# Fitting an antibody to an OTU domain

How can one binder suit both oily side chains and polar groups that must give up water to be buried? The site on this OTU domain-containing protein from Endopterygota poses that problem, combining a hydrophobic helical patch, a polar loop and a strand surface bearing arginine and tyrosine.

Target: MKREVLKIQGLLVPHHVVPIKGDGSCLFRALSFLIFNSQKQAPLVRRQIVQLVASDWHSFGILSHDANGDNYRSSADYLEEMSQPYCYGGYCELKAAARIYNYRFEVFRSGELYADAGNHGRAVRRLRFTRDLSCGHFDAYVPA

Starting antibody Fv: VH: QVQLVESGPGRVKPSQTLSLTCTVSGDSISSGDYAWNWIRQPAGKELEWIGRIYSSGSTNYNPSLKSRVTISVDRSKNEFSLTLNSVTAADTAVYFCGRSGKFGIFEYWGQGTLVTVSS VL: AIQMTQSPSTLSASVGDRVTITCRASQDIIKWVAWYQQKPGKAPKLLIYDSSFLRSGVPTRFSGSGSGTEFTLTISSLQPDDFASYYCQQYISQATFGRGTKVEIK

Folding the sequences together gives this model.
Amino acid sequence: MKREVLKIQGLLVPHHVVPIKGDGSCLFRALSFLIFNSQKQAPLVRRQIVQLVASDWHSFGILSHDANGDNYRSSADYLEEMSQPYCYGGYCELKAAARIYNYRFEVFRSGELYADAGNHGRAVRRLRFTRDLSCGHFDAYVPA
Amino acid sequence: QVQLVESGPGRVKPSQTLSLTCTVSGDSISSGDYAWNWIRQPAGKELEWIGRIYSSGSTNYNPSLKSRVTISVDRSKNEFSLTLNSVTAADTAVYFCGRSGKFGIFEYWGQGTLVTVSS
Amino acid sequence: AIQMTQSPSTLSASVGDRVTITCRASQDIIKWVAWYQQKPGKAPKLLIYDSSFLRSGVPTRFSGSGSGTEFTLTISSLQPDDFASYYCQQYISQATFGRGTKVEIK
């Protein structure tokens, strides 16, 4: 099992990488694993996230991005497209997940905290983000 | 290594149409992984994103220019083009073509071409 | 559209100086800021993306930081090649640029 070191509050803390299949569902599979200890709930996780984002469009719309990287123009367009399993999720969907499931999600890139969502004091779940200038990929971390 | 080169007339009369072409080498614009952008810079002023086109033909334009702008792609020539209608002196600028990934970060730029709008 | 307010507009410095340039977004853009260097008559050159990630081939004296609405570009020890204009750019939505900071010889 691949092992990486994360910088957490100034300390180097080892974690195991839980590899996730690199397709449009990778964020939702990583979240499913971190929330339910199984990737099989990825479709449920997607549906719940997408419904929240669409229902609170004022809060989430600017964070939303389509396959081209453009913001979605309406909650209806978002709901229609992001419900499909081939659509990649990003920070918008991570932020929604933190609200739905009451976790704090911490995203690490190259071993350093890159982004986070959710209140301090909640149970922490950690994601691995690998990004080039073209696209990004999510895996899960578990403590080593 | 990808390279972009702008071409077109250096001078355009007011009310006419500005047309520029960007020739892409070292990569295919048909790959679908990138967006192909036009950005301009008037002398001594800030950079302004004009718009972009994907290999699919989908476009996204700066709202301030949208009524006058068309961006198109010629896959057989590995080129993409800018058309800007009804130009004025305010459209005088150096015009750059650029490649971006899924997000609007411009990793590769052409050398730029000066277009002067004058009678 | 998201406005990027860049300061200072002009900065006079000497070789060896530590230079800091600030960019403020009109709303929260997380970490989605890029920094470019532009020399007269040349195209902009990408230095930093995602607030703090250095593009391959860019000297390590360049660094970036910030999140939310406030971002900085720092040159730890200014070199002759660094006298240029610098621009920030957000990409949470349609690209907008700061007005630039000209770094010139003191």

All structures and effects on binding here are computer predictions, not measurements. H: and L: mark the antibody's heavy and light chains, each numbered sequentially, and unprefixed residues are the target's. Each mutant is made from, and compared with, the template: the best design so far.

## The Tyr114 strand and the Ile62 helix

What do H:Tyr34His in CDR-H1 and L:Lys31Arg in CDR-L1 do?

Prediction: The pair is computed to be favorable and becomes the template. L:Arg31 keeps lysine's packing on Tyr114 and adds a hydrogen bond to its backbone, while L:Ser93 gains one to Asn71. Position H:34 makes no steady contact either way, so arginine's extra hydrogen-bond donors are the likelier cause, though neither replacement is tested alone.

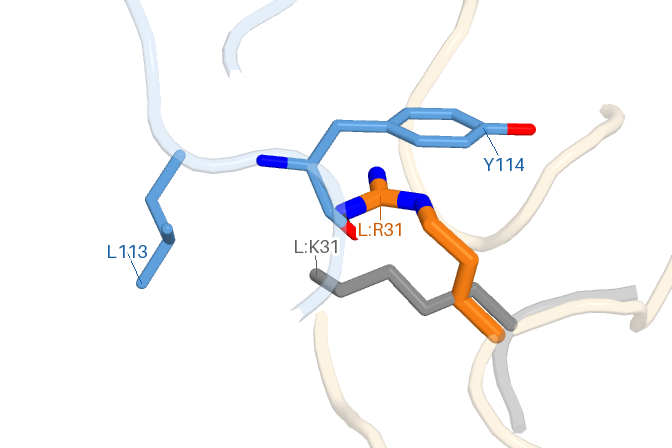
L:Lys31Arg beside Leu113 and Tyr114, with the old side chain gray, the new one orange and target residues blue. In every panel, a dashed line is a polar contact in that particular model; some don't hold up in repeat predictions, and the text doesn't count them.

How do L:Ile92Val and L:Ser93Tyr fare in CDR-L3?

Prediction: This mutant is computed to be unfavorable. L:Val92 keeps the backbone hydrogen bond to His65 and adds one to Asn71. L:Tyr93 packs on Ile62 and Asn71 but loses serine's hydrogen bond. A bulky ring may suit this spot poorly, although the shorter valine could share the blame.

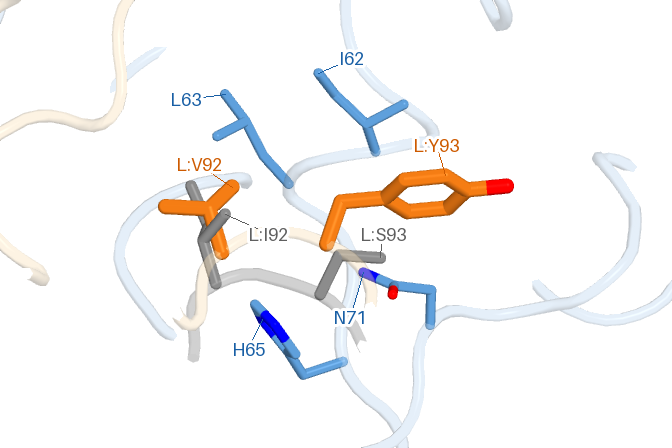
L:Ile92Val and L:Ser93Tyr with Ile62, Leu63, His65 and Asn71.

What follows from H:Ile105Pro in CDR-H3, L:Arg31Phe and framework L:Tyr49Met?

Prediction: The combination is computed to be neutral, so the template stays. L:Phe31 trades the backbone hydrogen bond for packing on Ala115, still touching Tyr114. The other two positions lose contact with Leu133, and L:Phe53 leaves Arg109 and Tyr114. In the shifted pose, new packing by H:Lys102 and H:Phe103 may compensate.

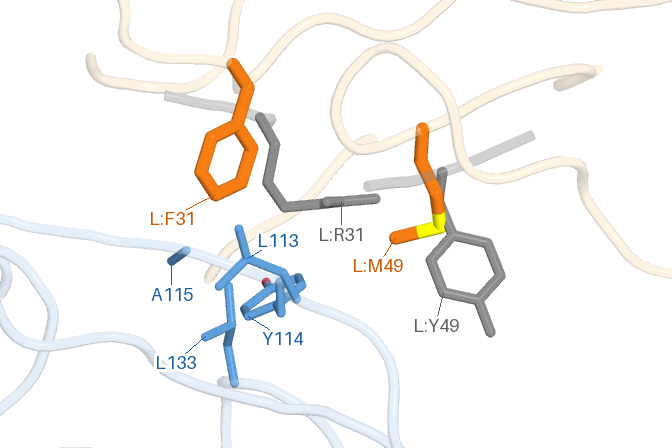
L:Arg31Phe and L:Tyr49Met with Tyr114, Ala115 and Leu133.

## The His65 to Asn71 loop and its neighbors

What happens with H:Lys102His in CDR-H3 and L:Ser93Val?

Prediction: Together they are computed to be strongly unfavorable. In the template, H:Lys102 lies against Gly69 and Ser134, and L:Ser93 hydrogen-bonds to Asn71. Histidine lacks lysine's reach and valine lacks a hydroxyl, but the mutant has no reliable placement to show which matters.

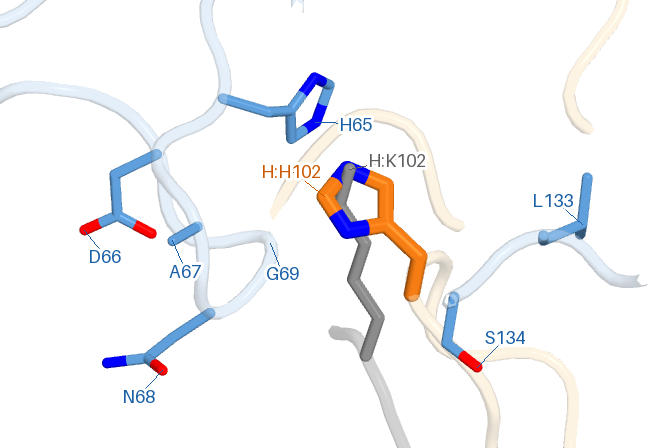
H:Lys102His with the His65 to Gly69 stretch, Leu133 and Ser134.

Does L:Ile92Leu, a swap between isomers, matter?

Prediction: It is computed to be favorable and joins the template. L:Leu92 keeps the backbone hydrogen bond to His65, adds one to Asn71, and now packs on Ile62 and Leu63. Branching farther from the backbone probably fits this hydrophobic patch better.

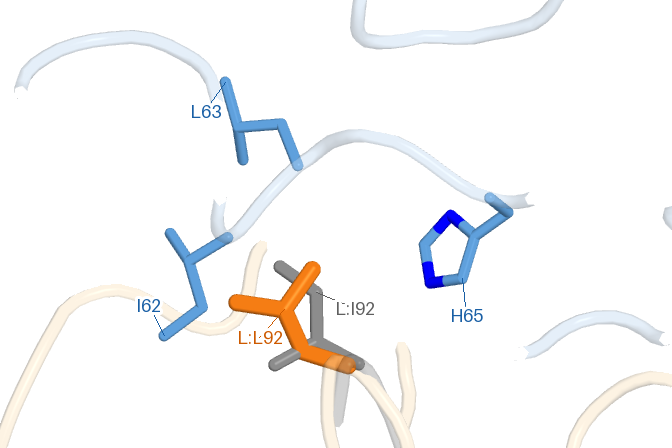
L:Ile92Leu with Ile62, Leu63 and His65.

What about H:Tyr54Ser in CDR-H2, with H:Lys102Arg and L:Leu92Phe?

Prediction: This trio is computed to be strongly unfavorable. Tyrosine packs on Asn68 and Asp70 and hydrogen-bonds to the latter, whereas serine only grazes Asn68. The pose shifts, bringing H:Arg102 against Tyr88 and Cys135. L:Phe92 still covers Ile62 and Leu63, but both it and L:Ser93 lose hydrogen bonds to Asn71. A weaker hold on the loop may explain the result.

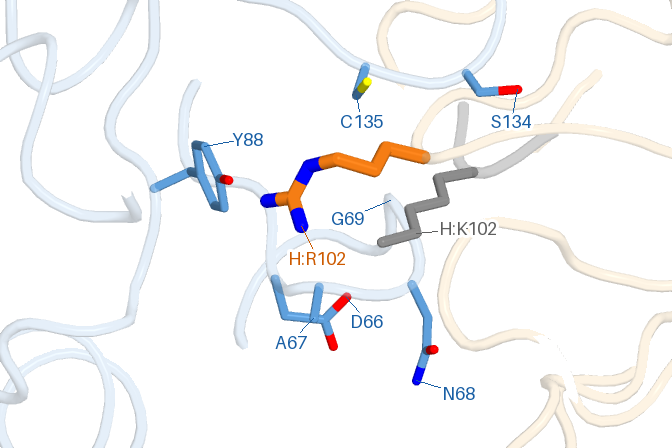
H:Lys102Arg with Asp66 to Gly69, Tyr88, Ser134 and Cys135.

What is the effect of H:Phe103Tyr in CDR-H3, L:Phe53Leu in CDR-L2 and L:Ser93Gly?

Prediction: The net effect is computed to be neutral, and the template stands. Of phenylalanine's partners His65, Gly69, Leu133 and Ser134, H:Tyr103 keeps only Leu133. L:Leu53 holds Arg109 but loses Tyr114, L:Gly93 gives up the Asn71 hydrogen bond, and the salt bridge from L:Asp50 to Arg109 disappears. The contacts do not explain why this costs so little.

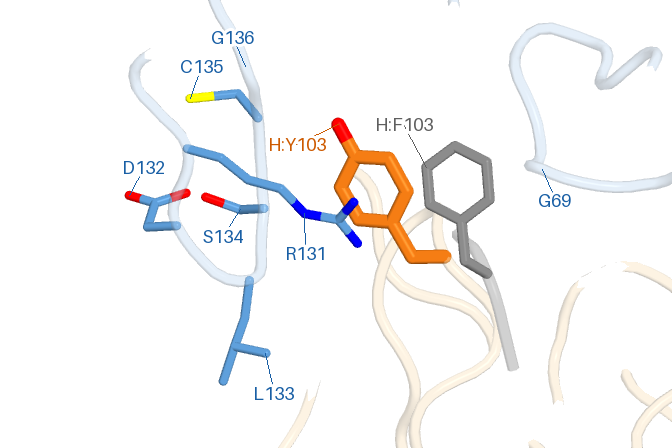
H:Phe103Tyr with Gly69 and the Arg131 to Gly136 stretch.

## Around His65 and Leu133

How does L:Trp32Tyr in CDR-L1 fare alone?

Prediction: Computed to be neutral, it is not kept. The smaller ring packs on His65 instead of Tyr114, and the Arg109 salt bridge is again lost. Either aromatic seems able to find a partner here.

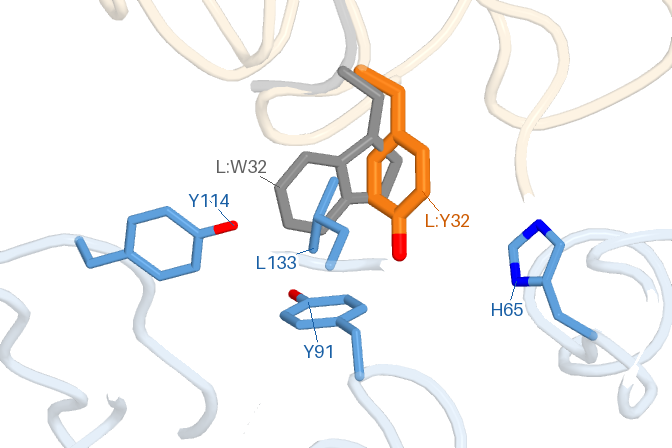
L:Trp32Tyr with His65, Tyr91, Tyr114 and Leu133.

What comes of H:Phe103Met with L:Tyr91Phe and L:Leu92Tyr in CDR-L3?

Prediction: These replacements are computed to be strongly unfavorable, and no dependable complex emerges. L:Tyr91 only brushes His65 and Leu133 in the template, whereas H:Phe103 and L:Leu92 are well packed. Losing the ring at H:103 or crowding the patch at L:92 is plausible, but neither is isolated.

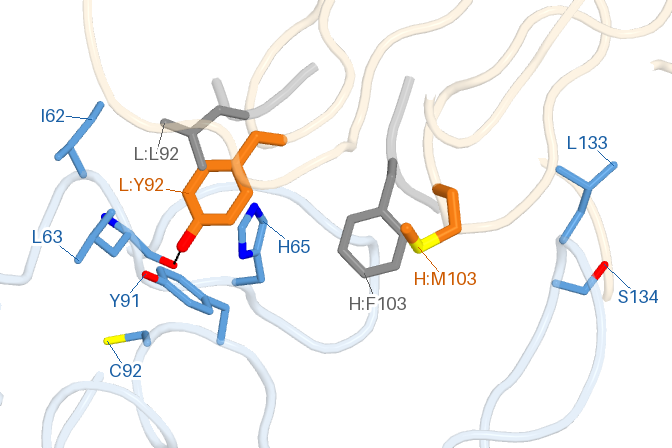
L:Leu92Tyr and H:Phe103Met with Ile62, Leu63, His65, Leu133 and Ser134.

Do H:Glu107Asp in CDR-H3 and L:Arg55Tyr in CDR-L2 change anything?

Prediction: The pair is computed to be neutral and is left behind. Neither original residue touches the target steadily. L:Tyr55 packs on Leu133 and H:Asp107 grazes it, so extra contact at this edge apparently adds little.

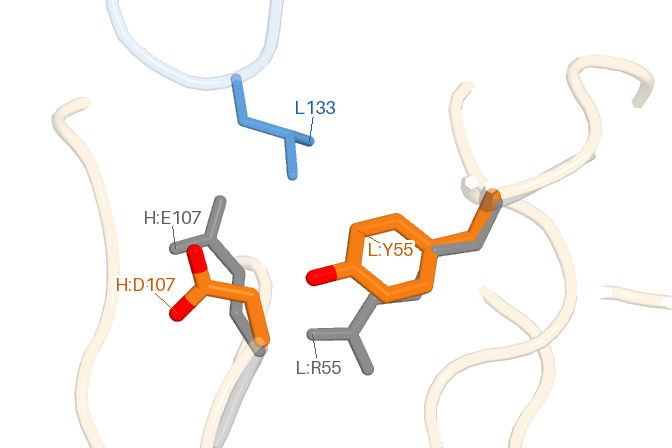
H:Glu107Asp and L:Arg55Tyr beside Leu133.

What does H:Lys102Arg do by itself?

Prediction: It is computed to be neutral, and lysine stays. Lysine packs on Asn68 and has hydrogen bonds to the backbones of Ala67 and Gly69, while arginine brushes many residues lightly. Either long cation seems acceptable, so arginine alone does not explain the earlier trio's decline.

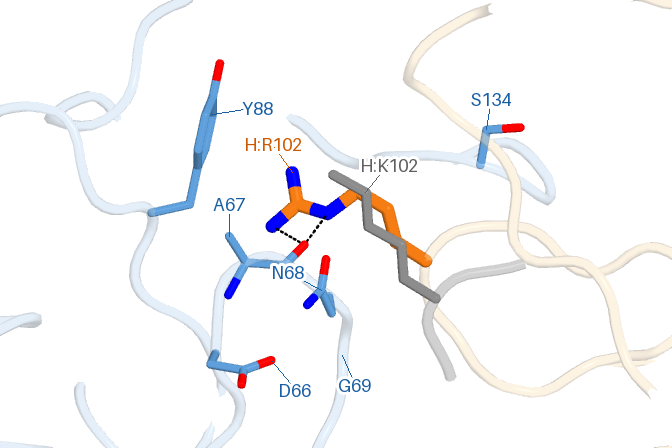
H:Lys102Arg with Asp66 to Gly69, Tyr88 and Ser134.

## Arg109, Tyr114 and the Asp70 loop

What happens with L:Asp50Leu in CDR-L2?

Prediction: This replacement is computed to be strongly unfavorable. Leucine still packs on Tyr114 but can form neither aspartate's hydrogen bond to it nor the Arg109 salt bridge. L:Arg31 also stops packing on Tyr114. Since neutral mutants lose the salt bridge too, the hydrogen bond, or simply a polar group here, probably matters more.

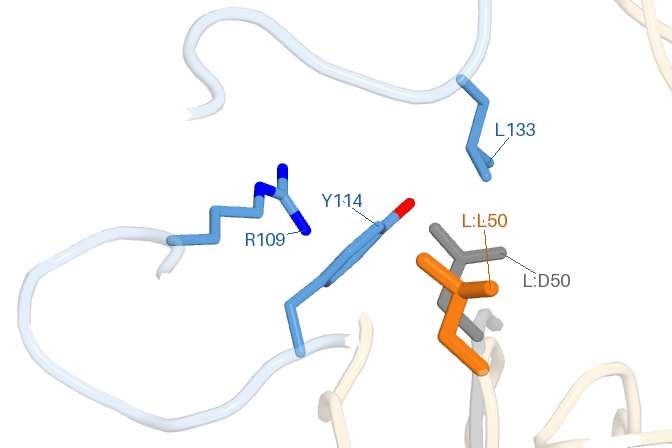
L:Asp50Leu with Arg109, Tyr114 and Leu133.

How do H:Phe103Val, L:Asp50Ile and L:Ser93Thr fare together?

Prediction: The mutant is computed to be strongly unfavorable, with no trustworthy docking arrangement. Isoleucine, like leucine, cannot replace aspartate's polar bonds. Valine also removes the ring lying on His65 and Leu133, while threonine retains a hydroxyl. Their separate effects are unknown.

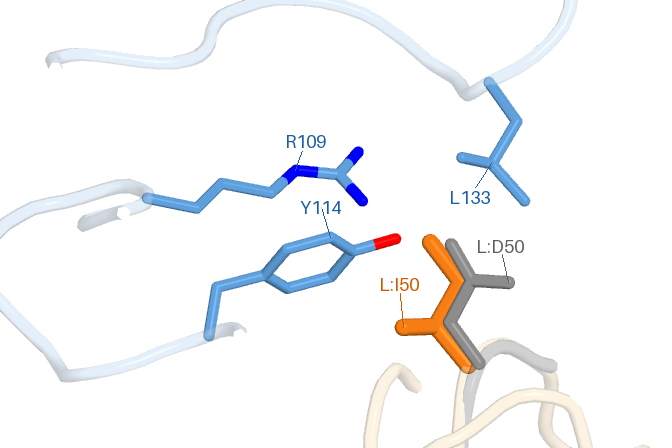
L:Asp50Ile, laid onto the template's pose, with Arg109, Tyr114 and Leu133.

What results from H:Tyr54Thr, L:Phe53Ala and L:Tyr91Ser?

Prediction: Shrinking these three aromatics is computed to be unfavorable. H:Thr54 keeps Asn68 but loses Asp70, L:Ala53 leaves Tyr114 and hardly reaches Arg109, and L:Ser91 makes no steady contact. A new hydrogen bond from H:Ser58 to Asn68 apparently cannot offset these losses.

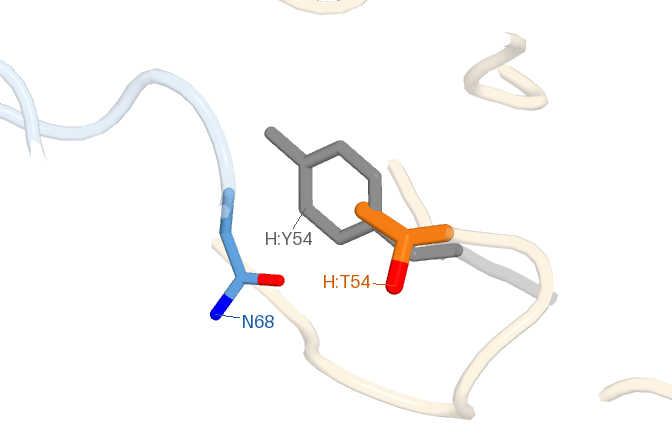
H:Tyr54Thr beside Asn68, with the old binder laid onto the new pose.

What about H:Asn60Arg in CDR-H2, H:Gly104Leu in CDR-H3 and L:Trp32Tyr?

Prediction: The combination is computed to be favorable and becomes the template. H:Arg60 turns asparagine's hydrogen bond with Asp70 into a salt bridge, despite approaching the like-charged Arg73. L:Tyr32 moves from Tyr114 to His65 and Leu133, and position H:104 makes no steady contact either way. The new ion pair is a plausible cause, but it is not tested separately.

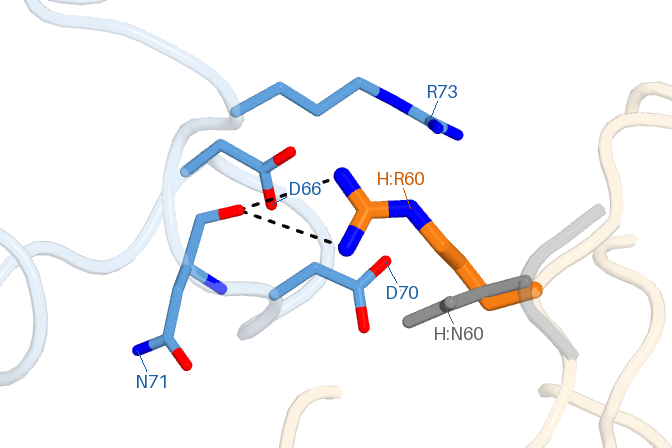
H:Asn60Arg with Asp66, Asp70, Asn71 and Arg73.

## What this target wants

The best design carries H:Tyr34His, H:Asn60Arg, H:Gly104Leu, L:Lys31Arg, L:Trp32Tyr and L:Ile92Leu. Its interface is confidently modelled and computed to be far more favorable than the starting one.

Final design: VH: QVQLVESGPGRVKPSQTLSLTCTVSGDSISSGDHAWNWIRQPAGKELEWIGRIYSSGSTRYNPSLKSRVTISVDRSKNEFSLTLNSVTAADTAVYFCGRSGKFLIFEYWGQGTLVTVSS VL: AIQMTQSPSTLSASVGDRVTITCRASQDIIRYVAWYQQKPGKAPKLLIYDSSFLRSGVPTRFSGSGSGTEFTLTISSLQPDDFASYYCQQYLSQATFGRGTKVEIK

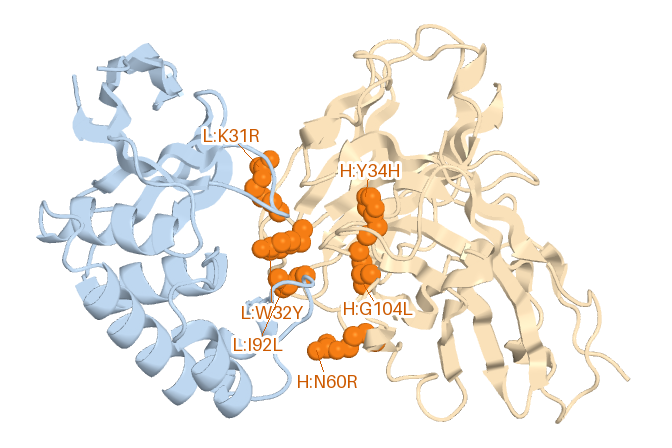
The final complex, with the target pale blue, the binder pale orange and side chains that differ from the start as orange spheres.

The clearest predicted preferences are leucine at L:92, against the Ile62 and Leu63 patch, and aspartate at L:50, hydrogen-bonded to Tyr114. With less certainty, the predictions favor arginines at H:52 and H:60 and tyrosine at H:54 around Asp70, and arginine at L:31 beside Tyr114. They also favor a long cation at H:102, aromatics at H:103 and L:32 near His65 and Leu133, and a small residue at L:93.

Avoid a hydrophobic side chain at L:50. Small residues at H:54, aromatics at L:92 and nonaromatic residues at H:103 also deserve caution, though they appear only in unfavorable combinations and are never tested alone.